# Mutating a minibinder against a SnoaL-like protein

The starting design is a 68-residue minibinder that lays its strands and second helix against the strands of a SnoaL-like domain-containing protein from Streptosporangiaceae. All structures and binding outcomes here are computed, with no experiments behind them.

Target: MRMPDARRLKQRLHDAFNRHDLDEVIQCHSQDAVLVTPAGVAEGHEQIASYYEDLFRGFPDMCMTVWHTILCADPAVTEWLLTGTHTGPFLLPGGQVLEATGRQVALSGTSTCSVGNDKIISHRIYLDQLELYTQLGGRLVFDEQPSPGERRAED

Starting binder: KITEEELKEYEKQSSHPIKDYELEAYKNKDGNGILIIIKDKDGKIVEEIKRDKTNKEINKIILEIISQ

Predicted starting complex, target first:
């Protein structure tokens, strides 16, 4: 019996991701596929390729370990762990490049893939971006807040 | 630590190398329990994690091990 296309295709994607096989990762996606991540949206093969290429460049040993595949044919849903070492340049939201820190990451997440014509058409990734940046040595910083009752006279 | 007999109640879902370790994911045959086993190069279990912890706690444990 043939497995539902979404789950089979998501497994193909995971295997390609773990080989860092950019061409195969892209071929899992339709030409007009939309990838949604906590960092932004990638539309079409060129933007999706840039997303994965940046990951593989920043973390040349990045690996995804799937530990739960939800019994749903479409969308396919998996829960997983990403691990890697930050040994290359990594593009941050806003365009800054974080140079290699040598730090390790271990981040659980989940993602969904919807399929049309044996290709991924919608791919949505959920992970804790704050946890990622904290593991890489970042800190959450808020702008200084005005004190209660403080008022600026210039106006 | 989990014994070989206890592990028979689980079905291996995946296994992948991480640094000098092997991470294995298991699902309980009788339920929805997830078990994560981390083994060293000699196959010795160095960590057992049940998914009754928060994701952050699990990630922190794994991070501490692979950062050795």
């Amino acid at each position: 019996m043939r497995m539902p296309d979404a789950r089979r295709l998501k497994q193909r994607l995971h295997d390609a991701f773990n080989r860092h096989d950019l061409d195969e990762v892209i071929q899992c996606h339709s030409q007009d596929a939309v990838l949604v991540t906590p960092a932004g949206v990638a539309e079409g093969h060129e933007q999706i390729a840039s997303y994965y290429e940046d990951l593989f460049r920043g973390f040349p040993d990045m690996c995804m370990t799937v530990w739960h595949t939800i019994l749903c044919a479409d969308p396919a849903v998996t829960e997983w762990l990403l691990t890697g070492t930050h040994t290359g340049p990594f593009l941050l939201p806003g365009g800054q490049v974080l140079e290699a820190t040598g730090r390790q990451v271990a981040l659980s997440g989940t993602s969904t893939c919807s399929v049309g014509n044996d290709k991924i058409i919608s791919h949505r990734i959920y992970l804790d971006q704050l946890e990622l940046y904290t593991q890489l040595g970042g800190r959450l910083v808020f702008d200084e807040q005005p004190s209660p009752g403080e008022r600026r006279a210039e106006d | 630590k989990i014994t070989e007999e206890e592990l028979k109640e689980y079905e291996k879902q995946s296994s992948h190398p991480i640094k000098d370790y092997e991470l294995e994911a298991y699902k309980n045959k009788d339920g929805n329990g997830i078990l994560i086993i981390i083994k060293d190069k000699d196959g010795k279990i160095v960590e057992e994690i049940k998914r009754d912890k928060t994701n952050k706690e699990i990630n922190k444990i794994i991070l501490e091990i692979i950062s050795q």

The binder's first strand runs along target Cys63, Thr65 and Val66. Binder Ala25, Ile36, Arg51 and Ile58 surround target Trp67, while the second helix covers target Leu81 and Gln104 through Ser108. Each trial mutates the best binder so far, called the template.

## Lys27 to Gln, Ile62 to Met

Lys27, on the second strand, grazes target His68, and helical Ile62 rests on target Leu81 and Ala106. Predicted binding comes out about equal to the template's, so neither mutation stays. Gln27 hydrogen-bonds to target Thr69's backbone while Met62 loses target Ala106, possibly an even trade.

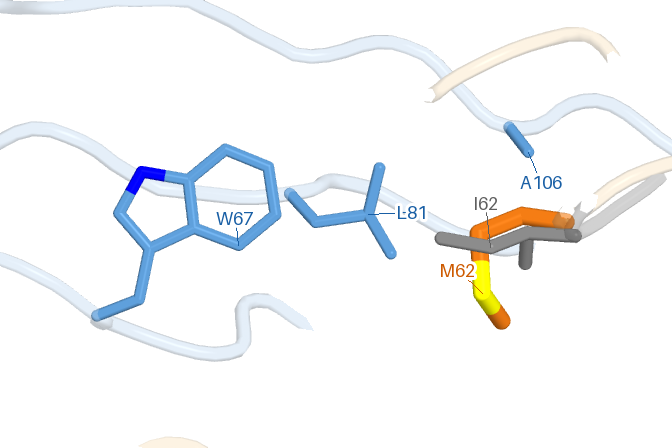
Ile62 to Met near target Trp67, Leu81 and Ala106, with the old side chain gray, the new orange and target residues blue. Only one of the repeated predictions is pictured each time, with dashes for its possible hydrogen bonds; only those that persist from model to model count as bonds in the text.

## Ser14 to Glu

Ser14, on the first strand, hydrogen-bonds to target Val66's backbone. The variant is predicted to associate far more readily and becomes the template. Glu14 keeps that bond, adds one to target His14, and packs against target His14, Thr65 and Val66. The carboxylate probably suits the histidine, outweighing binder Arg51's lost salt bridge to target Glu79.

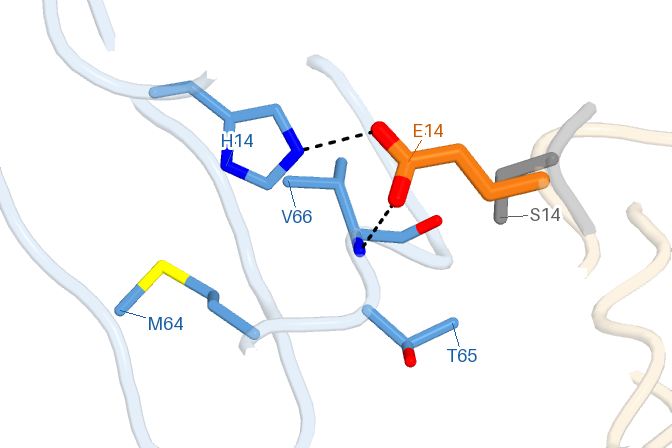
Ser14 to Glu beside target His14, Thr65 and Val66.

## Glu14 to Ser, Ile36 to Leu

Glu14 engages target His14, and third-strand Ile36 touches target Trp67. Modelled binding strength seems lower, so the template stands. Leu36 still meets the tryptophan, but Ser14 retains only the backbone bond, making the lost histidine contact the likelier cause.

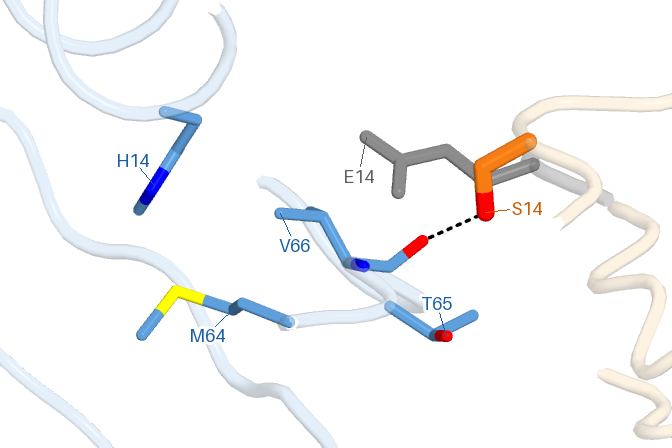
Glu14 to Ser beside target His14 and Val66.

## His16 to Gly, Ile34 to Leu, Ile36 to Val, Leu63 to Phe

His16 lies against target Cys63 and Thr65, both isoleucines against target Trp67, and helical Leu63 against target Gln104, Val105, Ala106 and Gln135. The model predicts severely impaired binding, and the set is dropped. Gly16 and Leu34 hardly reach the target, Val36 keeps its contact, and Phe63 holds only target Gln104. Lost packing probably matters, though no mutation is isolated.

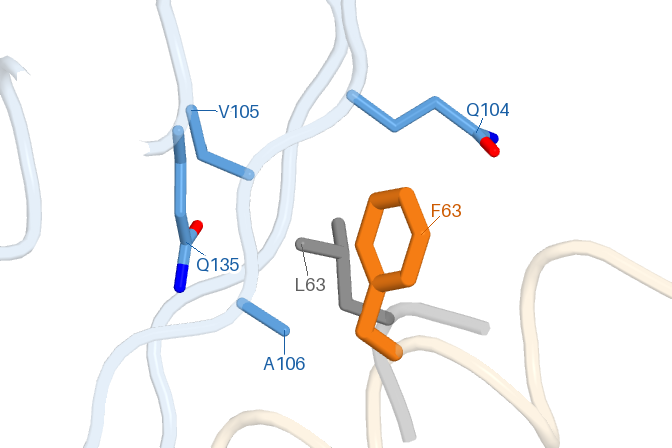
Leu63 to Phe near target Gln104, Ala106 and Gln135.

## Glu14 to Arg, Leu63 to Thr

Glu14 bonds to target His14, while Leu63 covers the patch around target Val105. Predicted binding moves sharply downward, and neither mutation is kept. The variant has no reliable placement, so blaming charge reversal or reduced hydrophobic surface is guesswork.

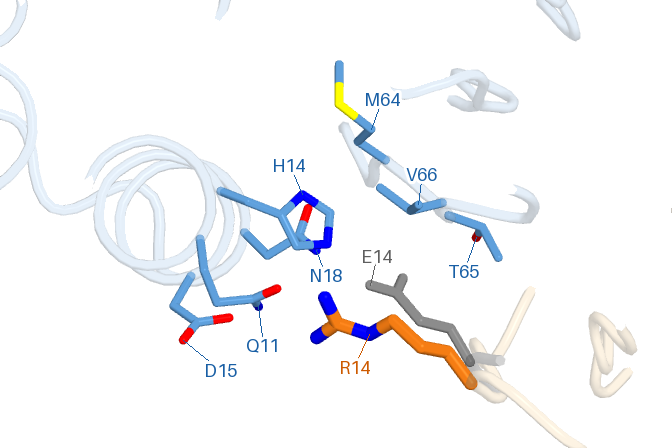
Glu14 to Arg, overlaid on the earlier design's pose, near target His14, Asp15 and Asn18.

## Glu14 to Asp, Ile18 to Val, Lys19 to Tyr, Arg51 to Ala

Glu14, Ile18 and Lys19 touch target His14, Thr83 and Gln104 respectively; loop residue Arg51 currently has no stable partner. Computed binding comes out far weaker, leaving the template unchanged. The binder's position is too uncertain for contacts to explain why.

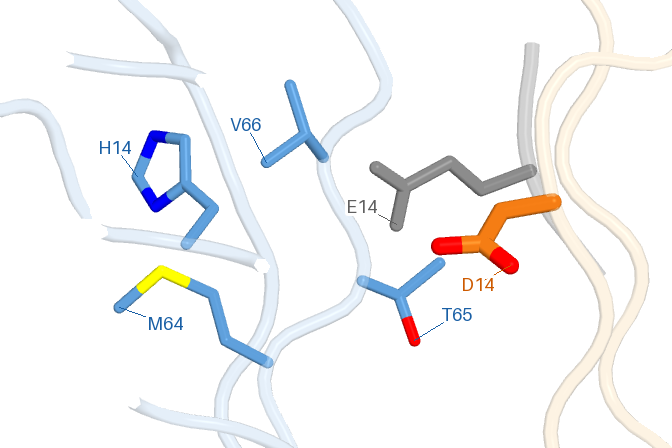
Glu14 to Asp near target His14 and Thr65.

## His16 to Asn, Glu22 to Thr

His16 sits on target Cys63 and Thr65, while second-strand Glu22 makes no lasting contact. This variant is expected to associate more readily and becomes the template. Asn16 hydrogen-bonds to target Thr65 and to target Met64's backbone. Thr22 stays unengaged, so the short amide is the likelier contributor.

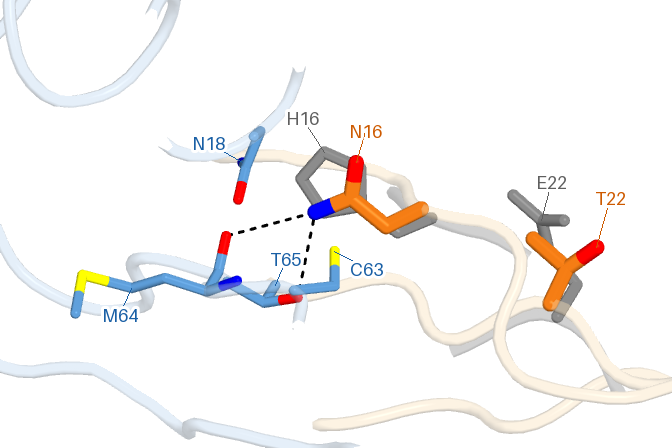
His16 to Asn and Glu22 to Thr, with target Cys63, Met64 and Thr65.

## Asn16 to Gln, Ile18 to His

Asn16 bonds to target Met64 and Thr65, and nearby Ile18 touches target Thr83. Predicted binding strength seems far lower, so both are discarded. His18 gains a hydrogen bond to target Thr83, but Gln16 loses the asparagine's bonds. Its extra methylene may push the amide out of register.

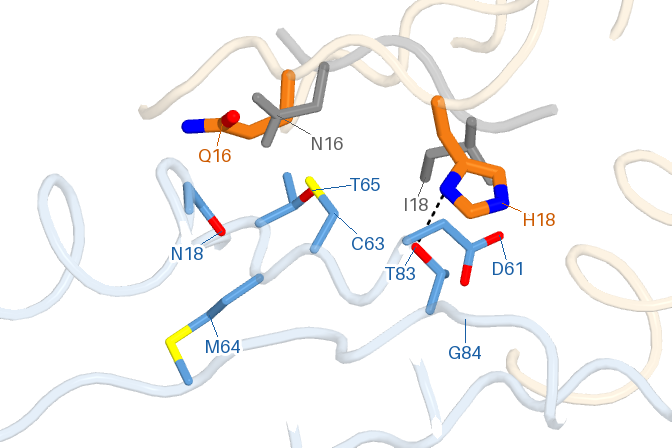
Asn16 to Gln and Ile18 to His near target Met64, Thr65 and Thr83.

## Asn16 to Gln, Lys56 to Met

Asn16 starts with the same bonds, and helical Lys56 skims target Glu131. The model reports impaired binding, and the template holds. Met56 packs against that glutamate, but Gln16 again lacks the hydrogen bonds, strengthening the suspicion that length matters here.

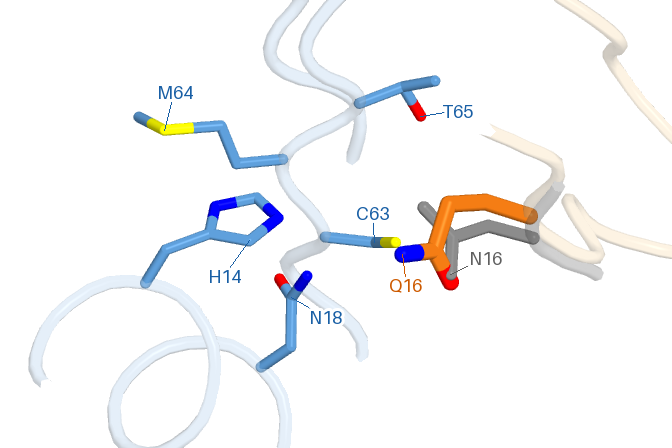
Asn16 to Gln beside target Cys63, Met64 and Thr65.

## Ile58 to Met

Ile58 reaches from the helix to target Trp67. Predicted binding shows no real movement, and isoleucine stays. Met58 leaves the ring and only brushes target Ser108, suggesting this particular contact is dispensable.

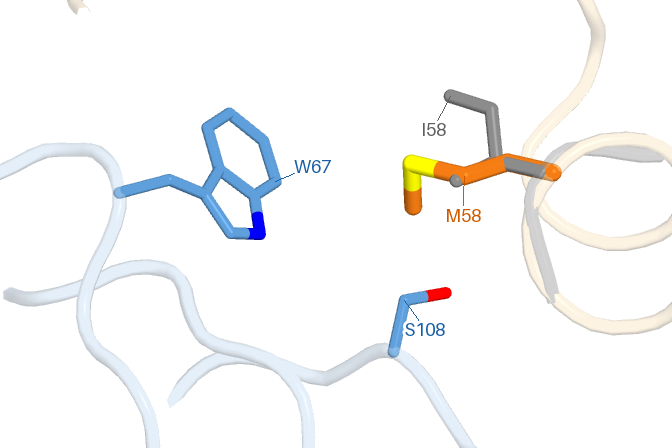
Ile58 to Met with target Trp67 and Ser108.

## Ile36 to Leu, Lys56 to Gln

Ile36 leans on target Trp67, and Lys56 just reaches target Glu131. Predicted binding comes out stronger, and both mutations carry forward. The contacts are essentially unchanged and do not explain the gain.

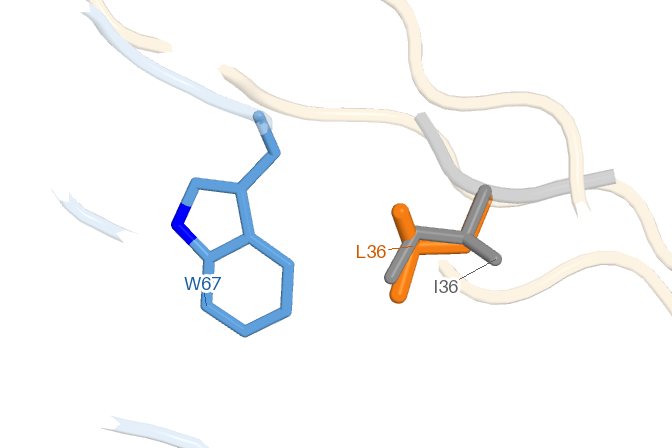
Ile36 to Leu beside target Trp67.

## Pro17 to Arg, Asn59 to Ile

First-strand Pro17 grazes target Cys63, while helical Asn59 hydrogen-bonds to target Ser108 and Glu131. The variant is predicted to associate less readily and is set aside. Arg17 finds no stable partner. Ile59 preserves the packing but loses the hydrogen bonds, a plausible cost of putting a hydrocarbon among polar groups.

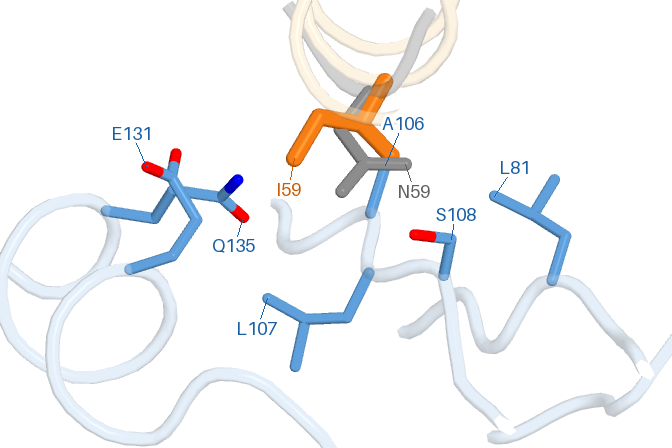
Asn59 to Ile near target Ala106, Ser108 and Glu131.

## Glu14 to Arg, Asn16 to Asp, Pro17 to Thr, Asn55 to Leu

Glu14 and Asn16 bond along target Met64 through Val66, Pro17 skims target Cys63, and helical Asn55 touches target Ser108. Modelled binding strength seems far lower, so nothing is kept. No dependable bound arrangement emerges; changing the charge at both hydrogen-bonding positions may be responsible.

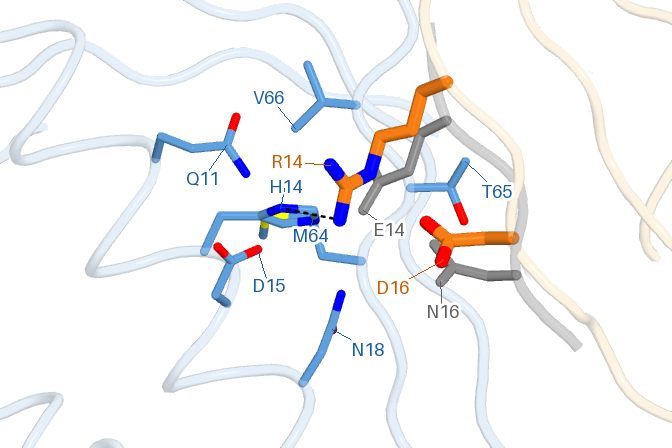
Glu14 to Arg and Asn16 to Asp near target His14, Met64 and Thr65.

## Ile62 to Val, Ile66 to Leu

Ile62 covers target Leu81 and Ala106, and Ile66, a turn further along, meets target Gln104. The model gives essentially unaltered binding, so the template stays. Val62 keeps both partners and Leu66 adds target Thr83, suggesting some latitude in aliphatic shape.

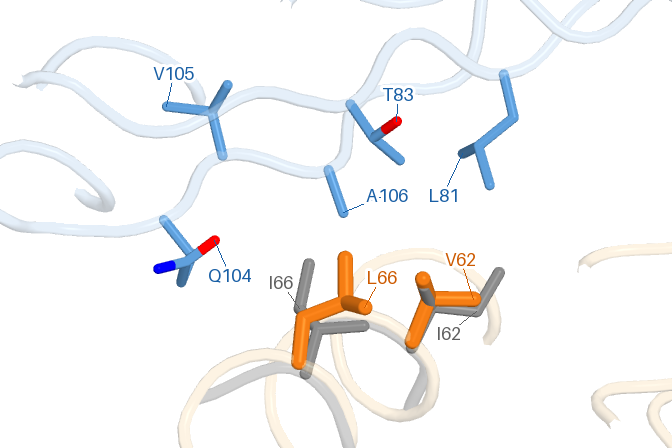
Ile62 to Val and Ile66 to Leu near target Leu81, Thr83 and Gln104.

## Glu14 to Asp, Ile18 to Val

Glu14 bonds to target His14, and Ile18 rests on target Thr83. Predicted binding stays about level, and neither mutation is adopted. Both contacts survive, so the shorter acid apparently serves. The earlier loss involving this pair probably depends on the accompanying Lys19 or Arg51 mutations.

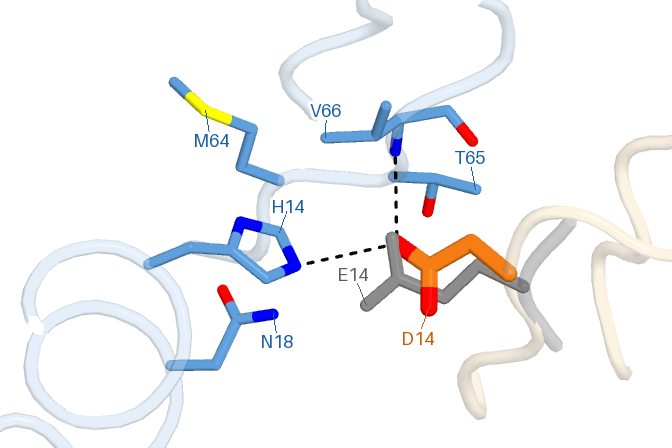
Glu14 to Asp beside target His14, Thr65 and Val66.

## Asp52 to Thr

Asp52 sits in a loop without persistent target contact. Computed binding comes out weaker, and aspartate stays. Thr52 is equally unengaged, so the contacts offer no explanation.

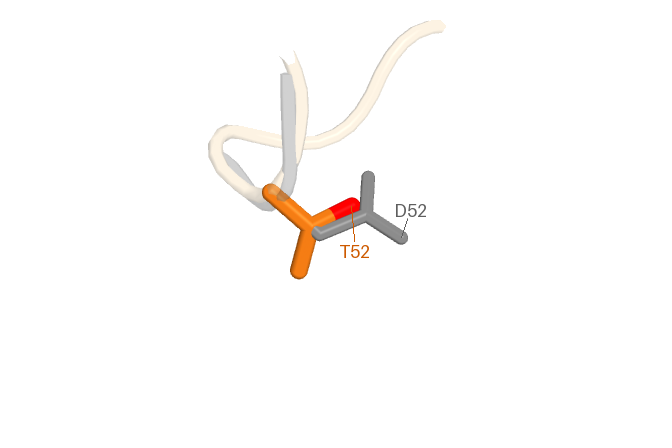
Asp52 to Thr, with no target residue close enough to draw.

## Gln13 to Glu, Ile18 to Val, Ile34 to Gly, Leu63 to Ile

First-strand Gln13 and third-strand Ile34 touch target Trp67, Ile18 meets target Thr83, and Leu63 covers the target's Val105 patch. The variant is predicted to associate more readily and becomes the template. Glu13 adds packing against target His68 and a hydrogen bond to target Thr69. Val18 and Ile63 keep their partners, while Gly34 nearly loses contact.

Elsewhere, binder Arg51 regains its salt bridge and Gln56 bonds to target Asp128, though binder Asn59 loses some contact with target Ser108. The added polar contacts may explain the gain, but no single mutation can take credit.

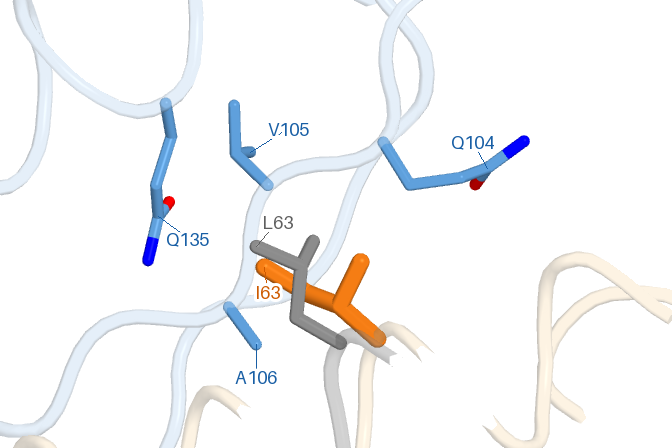
Leu63 to Ile near target Gln104, Val105, Ala106 and Gln135.

## Asn16 to Ile, Ile66 to Val

Asn16 bonds to target Met64 and Thr65, and Ile66 touches target Gln104. Predicted binding heads steeply downward, so the template stands. Val66 keeps its partner, but Ile16 packs without hydrogen bonding, and binder Glu13 and Lys19 lose packing. The missing amide is the leading suspect.

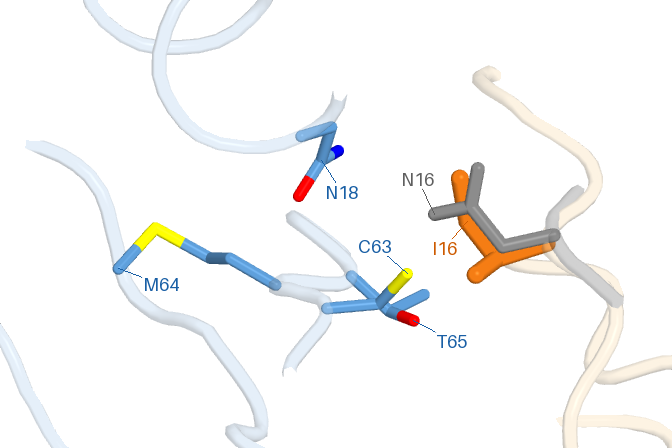
Asn16 to Ile beside target Cys63, Met64 and Thr65.

## The resulting design and what the target wants

The best design, predicted to bind far better than the start, carries Gln13 to Glu, Ser14 to Glu, His16 to Asn, Ile18 to Val, Glu22 to Thr, Ile34 to Gly, Ile36 to Leu, Lys56 to Gln and Leu63 to Ile.

Final binder: KITEEELKEYEKEESNPVKDYTLEAYKNKDGNGGLLIIKDKDGKIVEEIKRDKTNQEINKIIIEIISQ

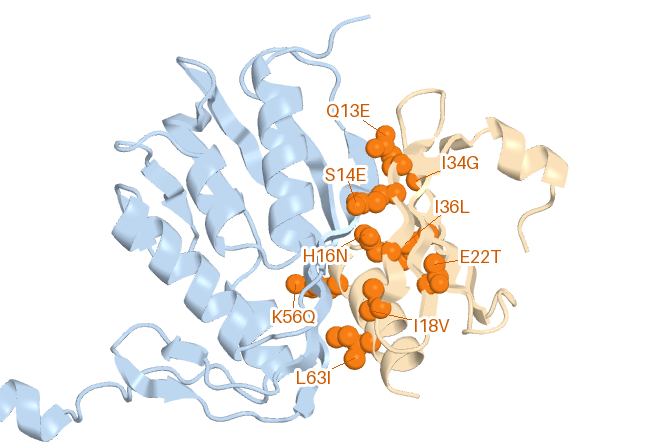
The final complex, target pale blue and binder pale orange, with side chains that differ from the start as orange spheres.

The predictions favor precise polar contacts from the binder's first strand: an acid at 14 for target His14, and Asn at 16 for target Met64 and Thr65. Glu14 is the only gain isolated by a single mutation; Glu13 looks useful but arrives with others.

Around target Trp67, they favor packing from binder Ala25 and Leu36, with Arg51 also pairing with target Glu79. On the binder's helix, they favor hydrogen-bonding Asn at 59 and aliphatic side chains at 62, 63 and 66.

Mostly through combined mutations, they argue against Ser or Arg at 14, Gly, Gln, Asp or Ile at 16, Ile at 59, and Phe or Thr at 63. They also favor keeping binder Asp52 over Thr, even without a steady target contact.